# Substitutions in a minibinder against bacterial thioredoxin

The target is bacterial thioredoxin.

Target sequence: MSRVIEVTDQNFEEEVLRSDLPTEVDFWAPWCGPCRMVSPIYDKLSEEYDGRFKFCKINVDENQQTAMKYQIMSIPMQMFFTDGQKVNEILGAVPEHTIQTMVDGILQSFPTDEKGRLKVILTSWTEHNKQHSEKFRKWAKKAENAESIPIYNRALQVAKELEKANEMLSQVLAELQGGG

Starting binder sequence: RPLTPREYRERLRERLVAYFERGQPPGPGAITWPPIYLFPPDERRKARALQEALDAYWETGDPAEALRRLRAA

Backbone model:
Amino acid sequence: MSRVIEVTDQNFEEEVLRSDLPTEVDFWAPWCGPCRMVSPIYDKLSEEYDGRFKFCKINVDENQQTAMKYQIMSIPMQMFFTDGQKVNEILGAVPEHTIQTMVDGILQSFPTDEKGRLKVILTSWTEHNKQHSEKFRKWAKKAENAESIPIYNRALQVAKELEKANEMLSQVLAELQGGG
Amino acid sequence: RPLTPREYRERLRERLVAYFERGQPPGPGAITWPPIYLFPPDERRKARALQEALDAYWETGDPAEALRRLRAA
């Protein structure tokens, strides 16, 4: 029996982004002929990978907020997530073997223990915070050049707080890697 | 803010070209989100040309021809 979970704008974060398992999301619509070609493949795979890989579907006509967030421009679109991050995508209806190769590849790189999972999560968060801190420093520099001192000070403060958080996250990551 | 039909088509074309250049050509699909019949007629024709390039690839298996058509569109 199919284990494919229908998700919506309201539960996408809980079902996909906060999932403990690698998760696939099929973006589809009822009028989409090629979408019917992939649906049976995901029904089958959802049973085969039950407990190891989560399979979801979302109707883009009824859930436009999520479709816009991920810039869905053509369907079917299959997106793959681990630990709240999109890690790959497949556009269009493709053979089962192509989908299964993607799923198996993601599983091969997915840690099965909580320590390994935490390392992946912390690595992602520290990198994300570094990118945001750099963006805020660039904005602070632009505001300084435009002589908007209050905006400059606020943007710089945000960057510093992200860097402080990263120092703490990096310490946790070092302990996980070194305390093995 | 929402993309204009021209911006949507141009971003879609670039994405399709990248798929072919990476050796991961798209499977059969619908270039219909947002529905192209809501576009101005000139942009609708151009968006349809993207779908036709994909359909031709699916029928012939010739990624070089599909890439040429996508780049020209």

All structures and changes in binding described here come from computation, not from measurement.

## Step 1

With Gly29Ser + Thr32Ile + Leu38Val, all in the binder's long loop, predicted affinity rises. Gly29 only grazes the target, whereas Ser29 rests against target Pro34 and forms a backbone hydrogen bond with target Ala93. Binder Ile31 also reaches that proline, though binder Arg15 loses its salt bridge to target Glu89. Position 32 stays in light contact and position 38 makes no lasting contact. A better-seated loop may explain the gain, and the variant becomes the parent sequence.

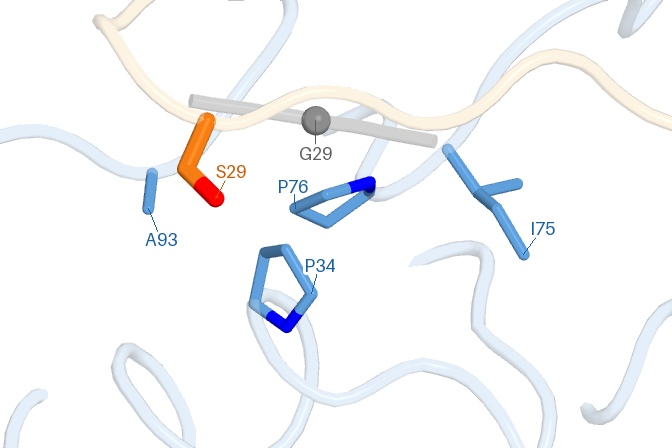
Gly29Ser near target Pro34, Ile75, Pro76 and Ala93, with the old side chain in gray, the new one in orange and target residues in blue. Here and below, any dashes link polar atoms that lie close in one sampled model; the text goes by what most predictions agree on, which may be fewer bonds.

## Step 2

Tyr19Arg + Pro35Ala is expected to help. On the binder's first helix, Arg19 replaces the tyrosine's hydrogen bond to target Glu89 with a salt bridge and still lies against target Leu91, a suitable pairing for a long, positively charged side chain. Ala35 gives up the proline's contact with target Trp31.

The pose also shifts: binder Arg15 gains a hydrogen bond to target Gln71, and binder Pro28 takes over from Ser29 against target Pro34. Neither substitution can be credited alone, and both are carried forward.

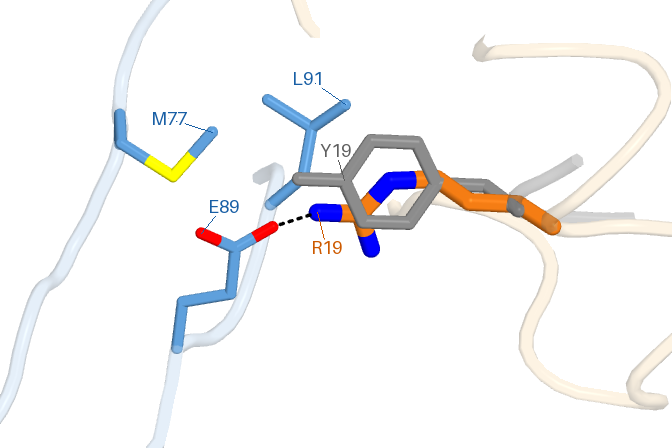
Tyr19Arg with target Met77, Glu89 and Leu91.

## Step 3

Ser29Ile + Ile31Asn is predicted to bind much worse. Both loop positions merely brush the target in the parent sequence, yet the variant has no reliable placement. A branched side chain at 29 or a polar one at 31 may disturb the loop's shape. The parent sequence stays.

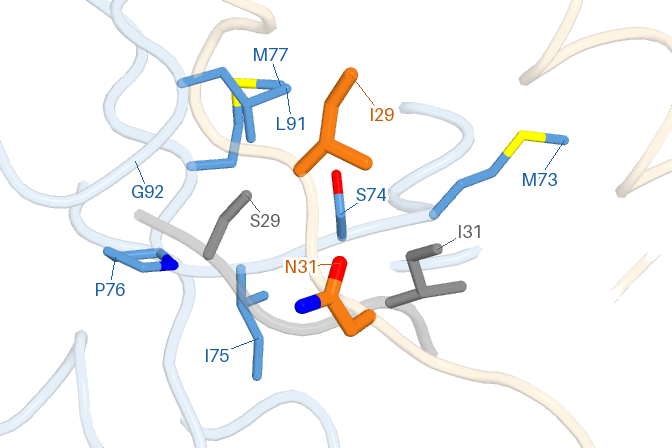
Ser29Ile + Ile31Asn overlaid on the parent pose, near target Met73, Ile75, Pro76 and Leu91.

## Step 4

Ala30Glu + Asp55Glu lowers predicted affinity sharply and is dropped. Binder Ala30 normally sits against target Trp31 and makes a backbone hydrogen bond to target Ile75, while Asp55, on the binder's second helix, has no stable contact. The modelled complex becomes uncertain, plausibly because glutamate is a poor match for the nonpolar surroundings of position 30.

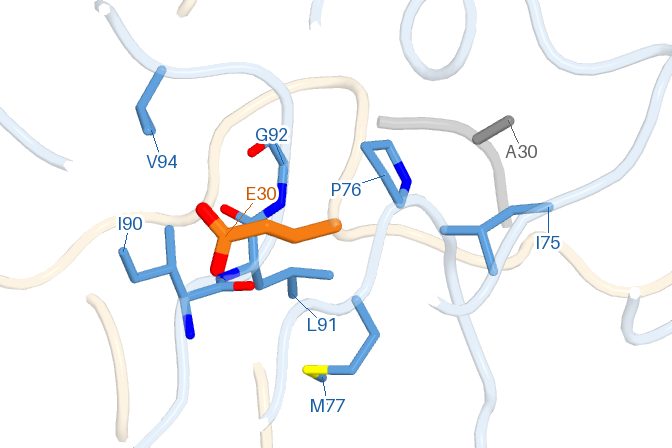
Ala30Glu overlaid on the parent pose, near target Ile75, Pro76, Met77 and Leu91.

## Step 5

Arg15Gln + Ser29Gly + Thr60His is expected to hurt badly. Binder Arg15 hydrogen-bonds to target Gln71, including its backbone, and leans on target Met73; the shorter glutamine hardly reaches either. Gly29 may loosen the loop, where neighbouring Pro28 loses contact with target Pro34. Binder position 60 stays off the interface. The parent sequence is retained.

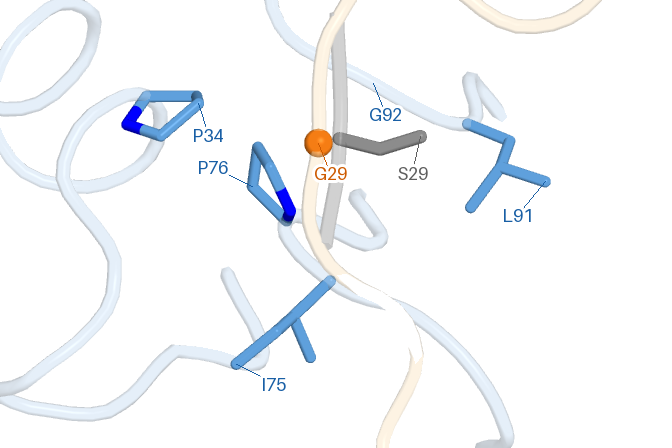
Ser29Gly beside target Pro34, Ile75, Pro76, Leu91 and Gly92.

## Step 6

With Arg15Lys + Arg19Lys + Ala30Gly, predicted affinity falls steeply, and the set is discarded. No dependable pose emerges. Lysine keeps the charge but lacks arginine's broad hydrogen-bonding group, which may matter at target Gln71 and Glu89. Glycine removes the methyl group that meets target Trp31 and adds flexibility, so it could equally be responsible.

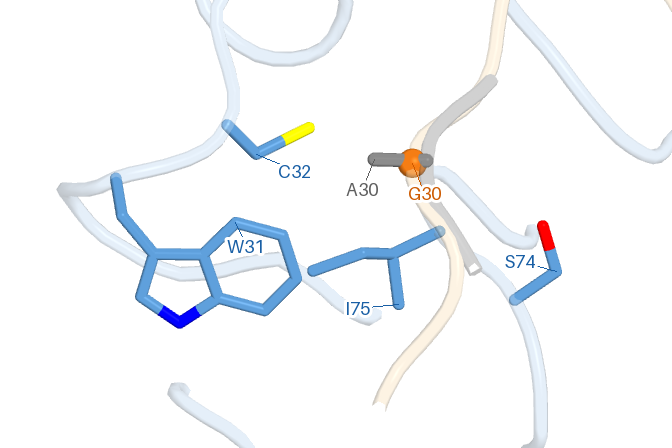
Ala30Gly with target Trp31, Cys32, Ser74 and Ile75.

## Step 7

Tyr8Val + Pro28Thr is predicted to bind far worse. In the parent sequence, which is kept, binder Tyr8 covers target Met73, while binder Pro28 nestles against target Pro34 and Ala93 and bonds to the latter's backbone. The variant cannot be placed with confidence. Threonine gives up the ring that presumably stiffens the loop, and valine offers less surface than tyrosine.

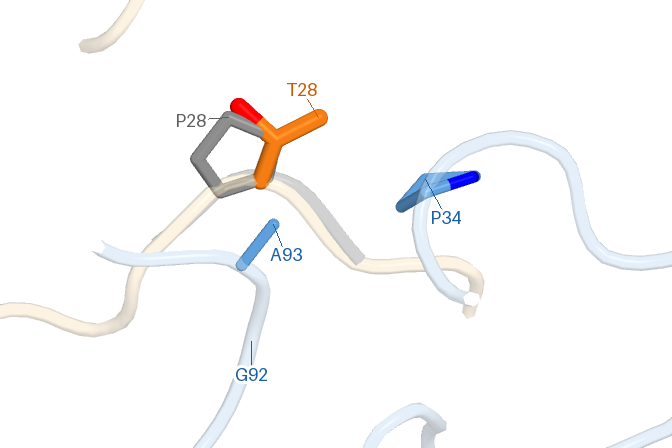
Pro28Thr near target Pro34, Gly92 and Ala93.

## Step 8

Val17Ile + Ser29Gly + Ala30Glu brings a large fall in predicted affinity and is not kept. The binding pose is again uncertain. Val17, on the binder's first helix, has no lasting target contact, so suspicion falls on the loop. Both loop substitutions have appeared in earlier losses, though neither on its own.

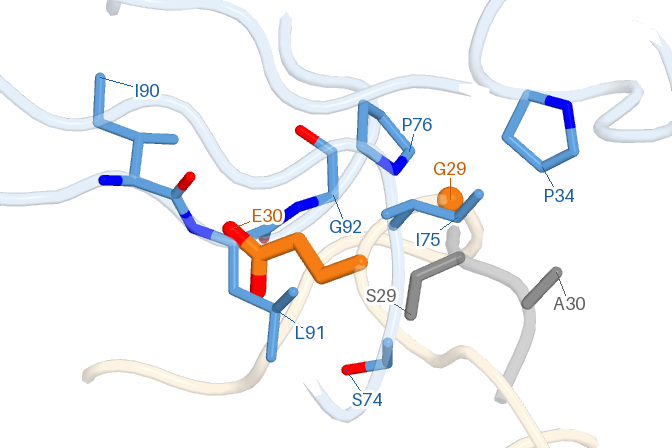
Ser29Gly + Ala30Glu overlaid on the parent pose, near target Pro34, Ile75, Pro76 and Leu91.

## Step 9

Pro26Phe + Ile32Tyr is expected to hurt. Binder position 26 lies on target Leu91 with either side chain. By now, binder Ile32 fits among target Trp31, Ile72, Met73 and Ile75, with a backbone hydrogen bond to Met73. Tyrosine reaches target Val60 and bonds to its backbone, but no longer sits against Trp31 or Ile75. That may be a poor trade, even though binder Ser29 gains contact with target Leu91. The parent sequence stands.

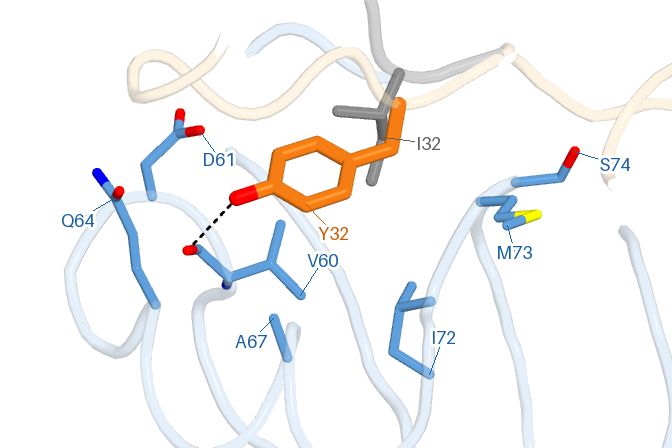
Ile32Tyr among target Val60, Ala67, Ile72 and Met73.

## Step 10

Arg19Gln + Ile31Phe is predicted to bind much worse, so neither is adopted. The model offers no trustworthy pose. Neutral glutamine cannot form the salt bridge with target Glu89, a likely cost. Binder Ile31 only skims target Trp31, Met73 and Ser74, so its contacts say little about phenylalanine's effect.

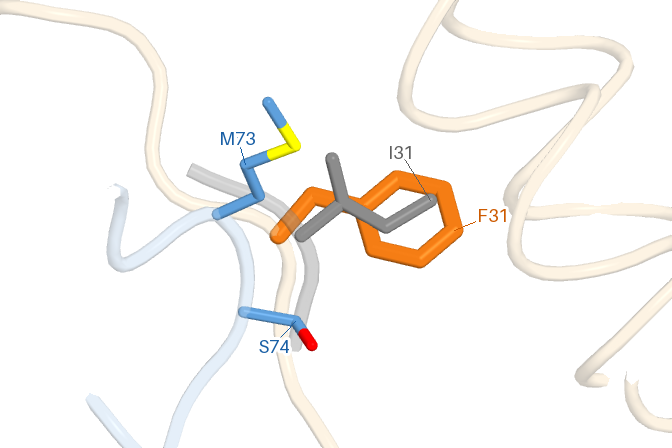
Ile31Phe beside target Met73 and Ser74.

## Step 11

With Ile36Ser + Tyr37Phe + Pro40Ser, predicted affinity rises sharply. None of these binder loop positions holds a contact with the target before or after, and the only gain at the interface is closer packing of binder Arg19 against target Glu89. The contacts do not explain so large a change; an effect on the loop's own conformation is possible. All three enter the parent sequence.

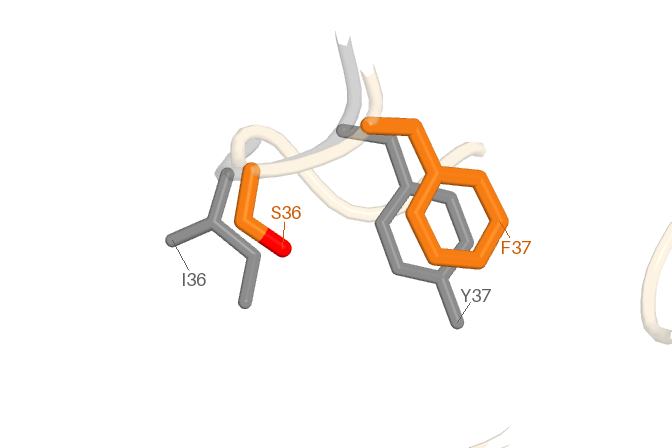
Ile36Ser + Tyr37Phe, with no target residue close enough to be drawn.

## Step 12

Leu12His + Gly27Ile + Ile31Leu is expected to hurt severely and is set aside. The variant has no well-defined pose. Histidine puts a polar ring where binder Leu12 meets target Met73. Binder Gly27 pairs backbone to backbone with target Leu91, and isoleucine may not allow the same approach. The share due to the mild change at 31 is unknown.

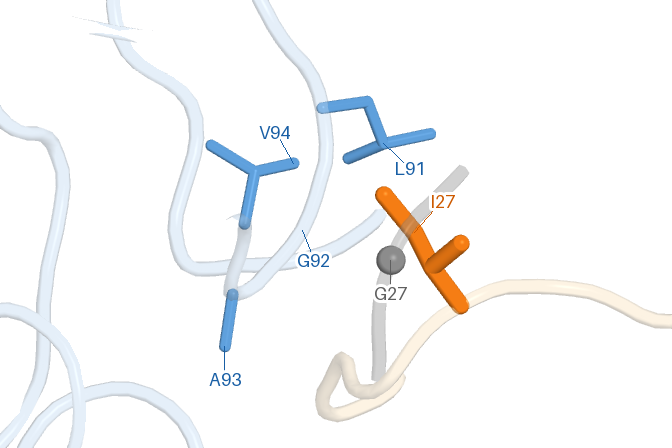
Gly27Ile near target Leu91, Gly92, Ala93 and Val94.

## Step 13

Ala18Gly + Ser29Gly + Ile32Val is predicted to bind far worse. Binder Val32 keeps the backbone bond to target Met73 but touches target Ser74 in place of Ile72, and binder Arg19 packs less closely on target Glu89. Position 18 makes no stable contact and position 29 only light ones, so the glycines may act by loosening helix and loop. The parent sequence is unchanged.

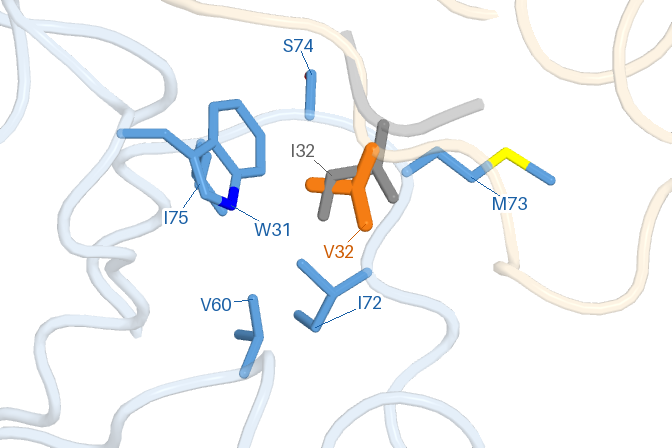
Ile32Val among target Trp31, Ile72, Met73, Ser74 and Ile75.

## Step 14

Predicted affinity falls with Arg15Glu + Arg22Lys + Ile31Pro. Binder Glu15 loses the hydrogen bonds to target Gln71 and scarcely meets target Met73, echoing glutamine in step 5. Binder Lys22 loses the arginine's faint contact with target Glu89, and Pro31 remains peripheral. Packing also slips between binder Arg19 and target Glu89, and between binder Ala30 and target Trp31. The set is not carried forward.

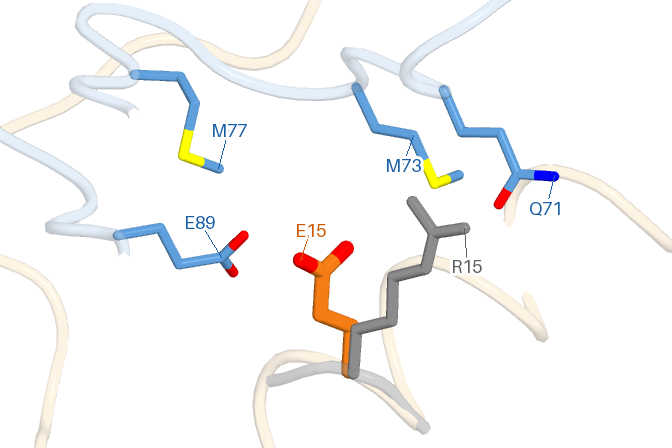
Arg15Glu with target Gln71, Met73, Met77 and Glu89.

## Step 15

Ile32Thr + Ser36Ile + Ser40Pro, which restores three starting residues, is expected to hurt greatly. Binder Thr32 adds hydrogen bonds to the backbone of target Ile72 and Met73 but, like valine, no longer packs against Ile72. This hydrophobic patch may prefer isoleucine. However, the other two substitutions undo part of step 11 and could account for the loss despite making no stable contact. The parent sequence is kept.

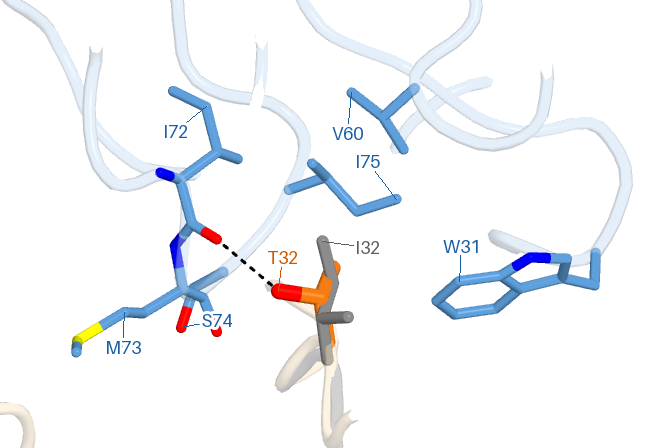
Ile32Thr among target Trp31, Ile72, Met73, Ser74 and Ile75.

## Step 16

Tyr8Phe + Arg11Asn + Ala30Gln is predicted to bind much worse and is dropped. Binder positions 8 and 11 still meet target Met73, and Gln30 even adds contact with target Pro34 and a hydrogen bond to the backbone of target Gly33. Elsewhere, binder Arg15, Arg19 and Ile32 lose packing against target Gln71, Glu89 and Ile72, respectively. Accommodating the longer side chain may ease the binder out of its best fit.

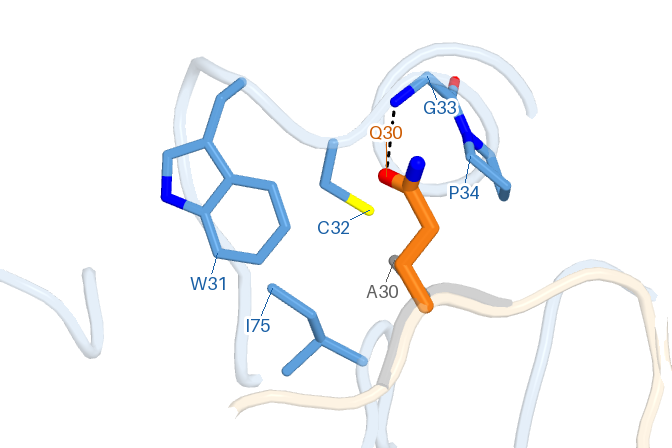
Ala30Gln with target Trp31, Cys32, Gly33, Pro34 and Ile75.

## Step 17

With Arg22Lys + Ala30Asp, predicted affinity falls a long way, and the parent sequence stays. No convincing pose is found. Binder Arg22 is marginal to the interface, and its lysine variant retained a pose in step 14. The likelier cause is aspartate's charge in the nonpolar site beside target Trp31 and Ile75.

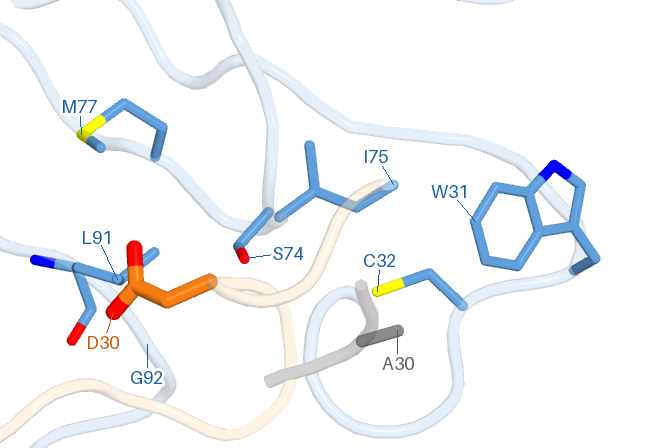
Arg22Lys is not shown; Ala30Asp is overlaid on the parent pose, near target Trp31, Cys32, Ile75 and Leu91.

## The resulting design

The best design is the step 11 variant, which also carries the substitutions from steps 1 and 2. It is predicted to bind far better than the starting binder, with a confidently modelled interface.

Final binder sequence: RPLTPREYRERLRERLVARFERGQPPGPSAIIWPASFVFSPDERRKARALQEALDAYWETGDPAEALRRLRAA

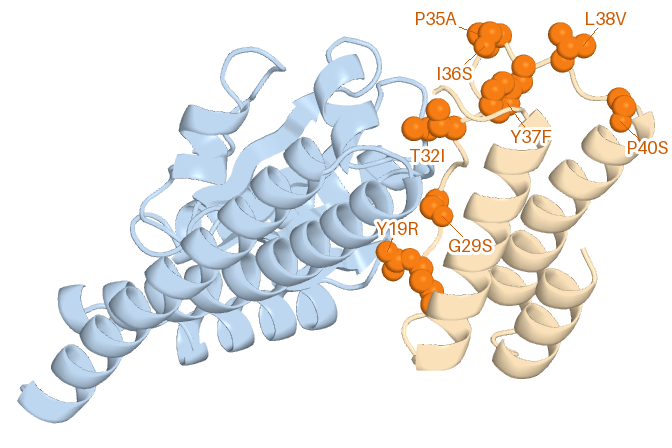
The whole final complex, with the target in pale blue, the binder in pale orange and side chains that differ from the start as orange spheres.

## What this target wants from a binder

Every step combines substitutions, so preferences at single positions are inferences.

On the binder's first helix, the predictions favor arginine at 15 to hydrogen-bond with target Gln71, and arginine at 19 to pair with target Glu89 while covering Leu91. Binder Tyr8, Arg11 and Leu12 supply the packing around target Met73.

In the loop, they favor preserving the backbone hydrogen bonds from binder Gly27, Pro28, Ala30 and Ile32 to target Leu91, Ala93, Ile75 and Met73, respectively. Compact nonpolar side chains suit this stretch: binder Pro26 on target Leu91, binder Pro28 on target Pro34, binder Ala30 on target Trp31, and binder Ile32 against target Trp31, Ile72, Met73 and Ile75. Binder Ser29, Ile31, Ser36, Phe37 and Ser40 are worth keeping despite little or no contact.

The predictions disfavor variants that shorten or reverse the charge of the key arginines, put glycine at 29, replace Ala30 with glycine or a larger polar residue, or exchange Ile32 for a smaller or aromatic one. Extra hydrogen bonds do not improve predicted binding in the variants that give up this packing.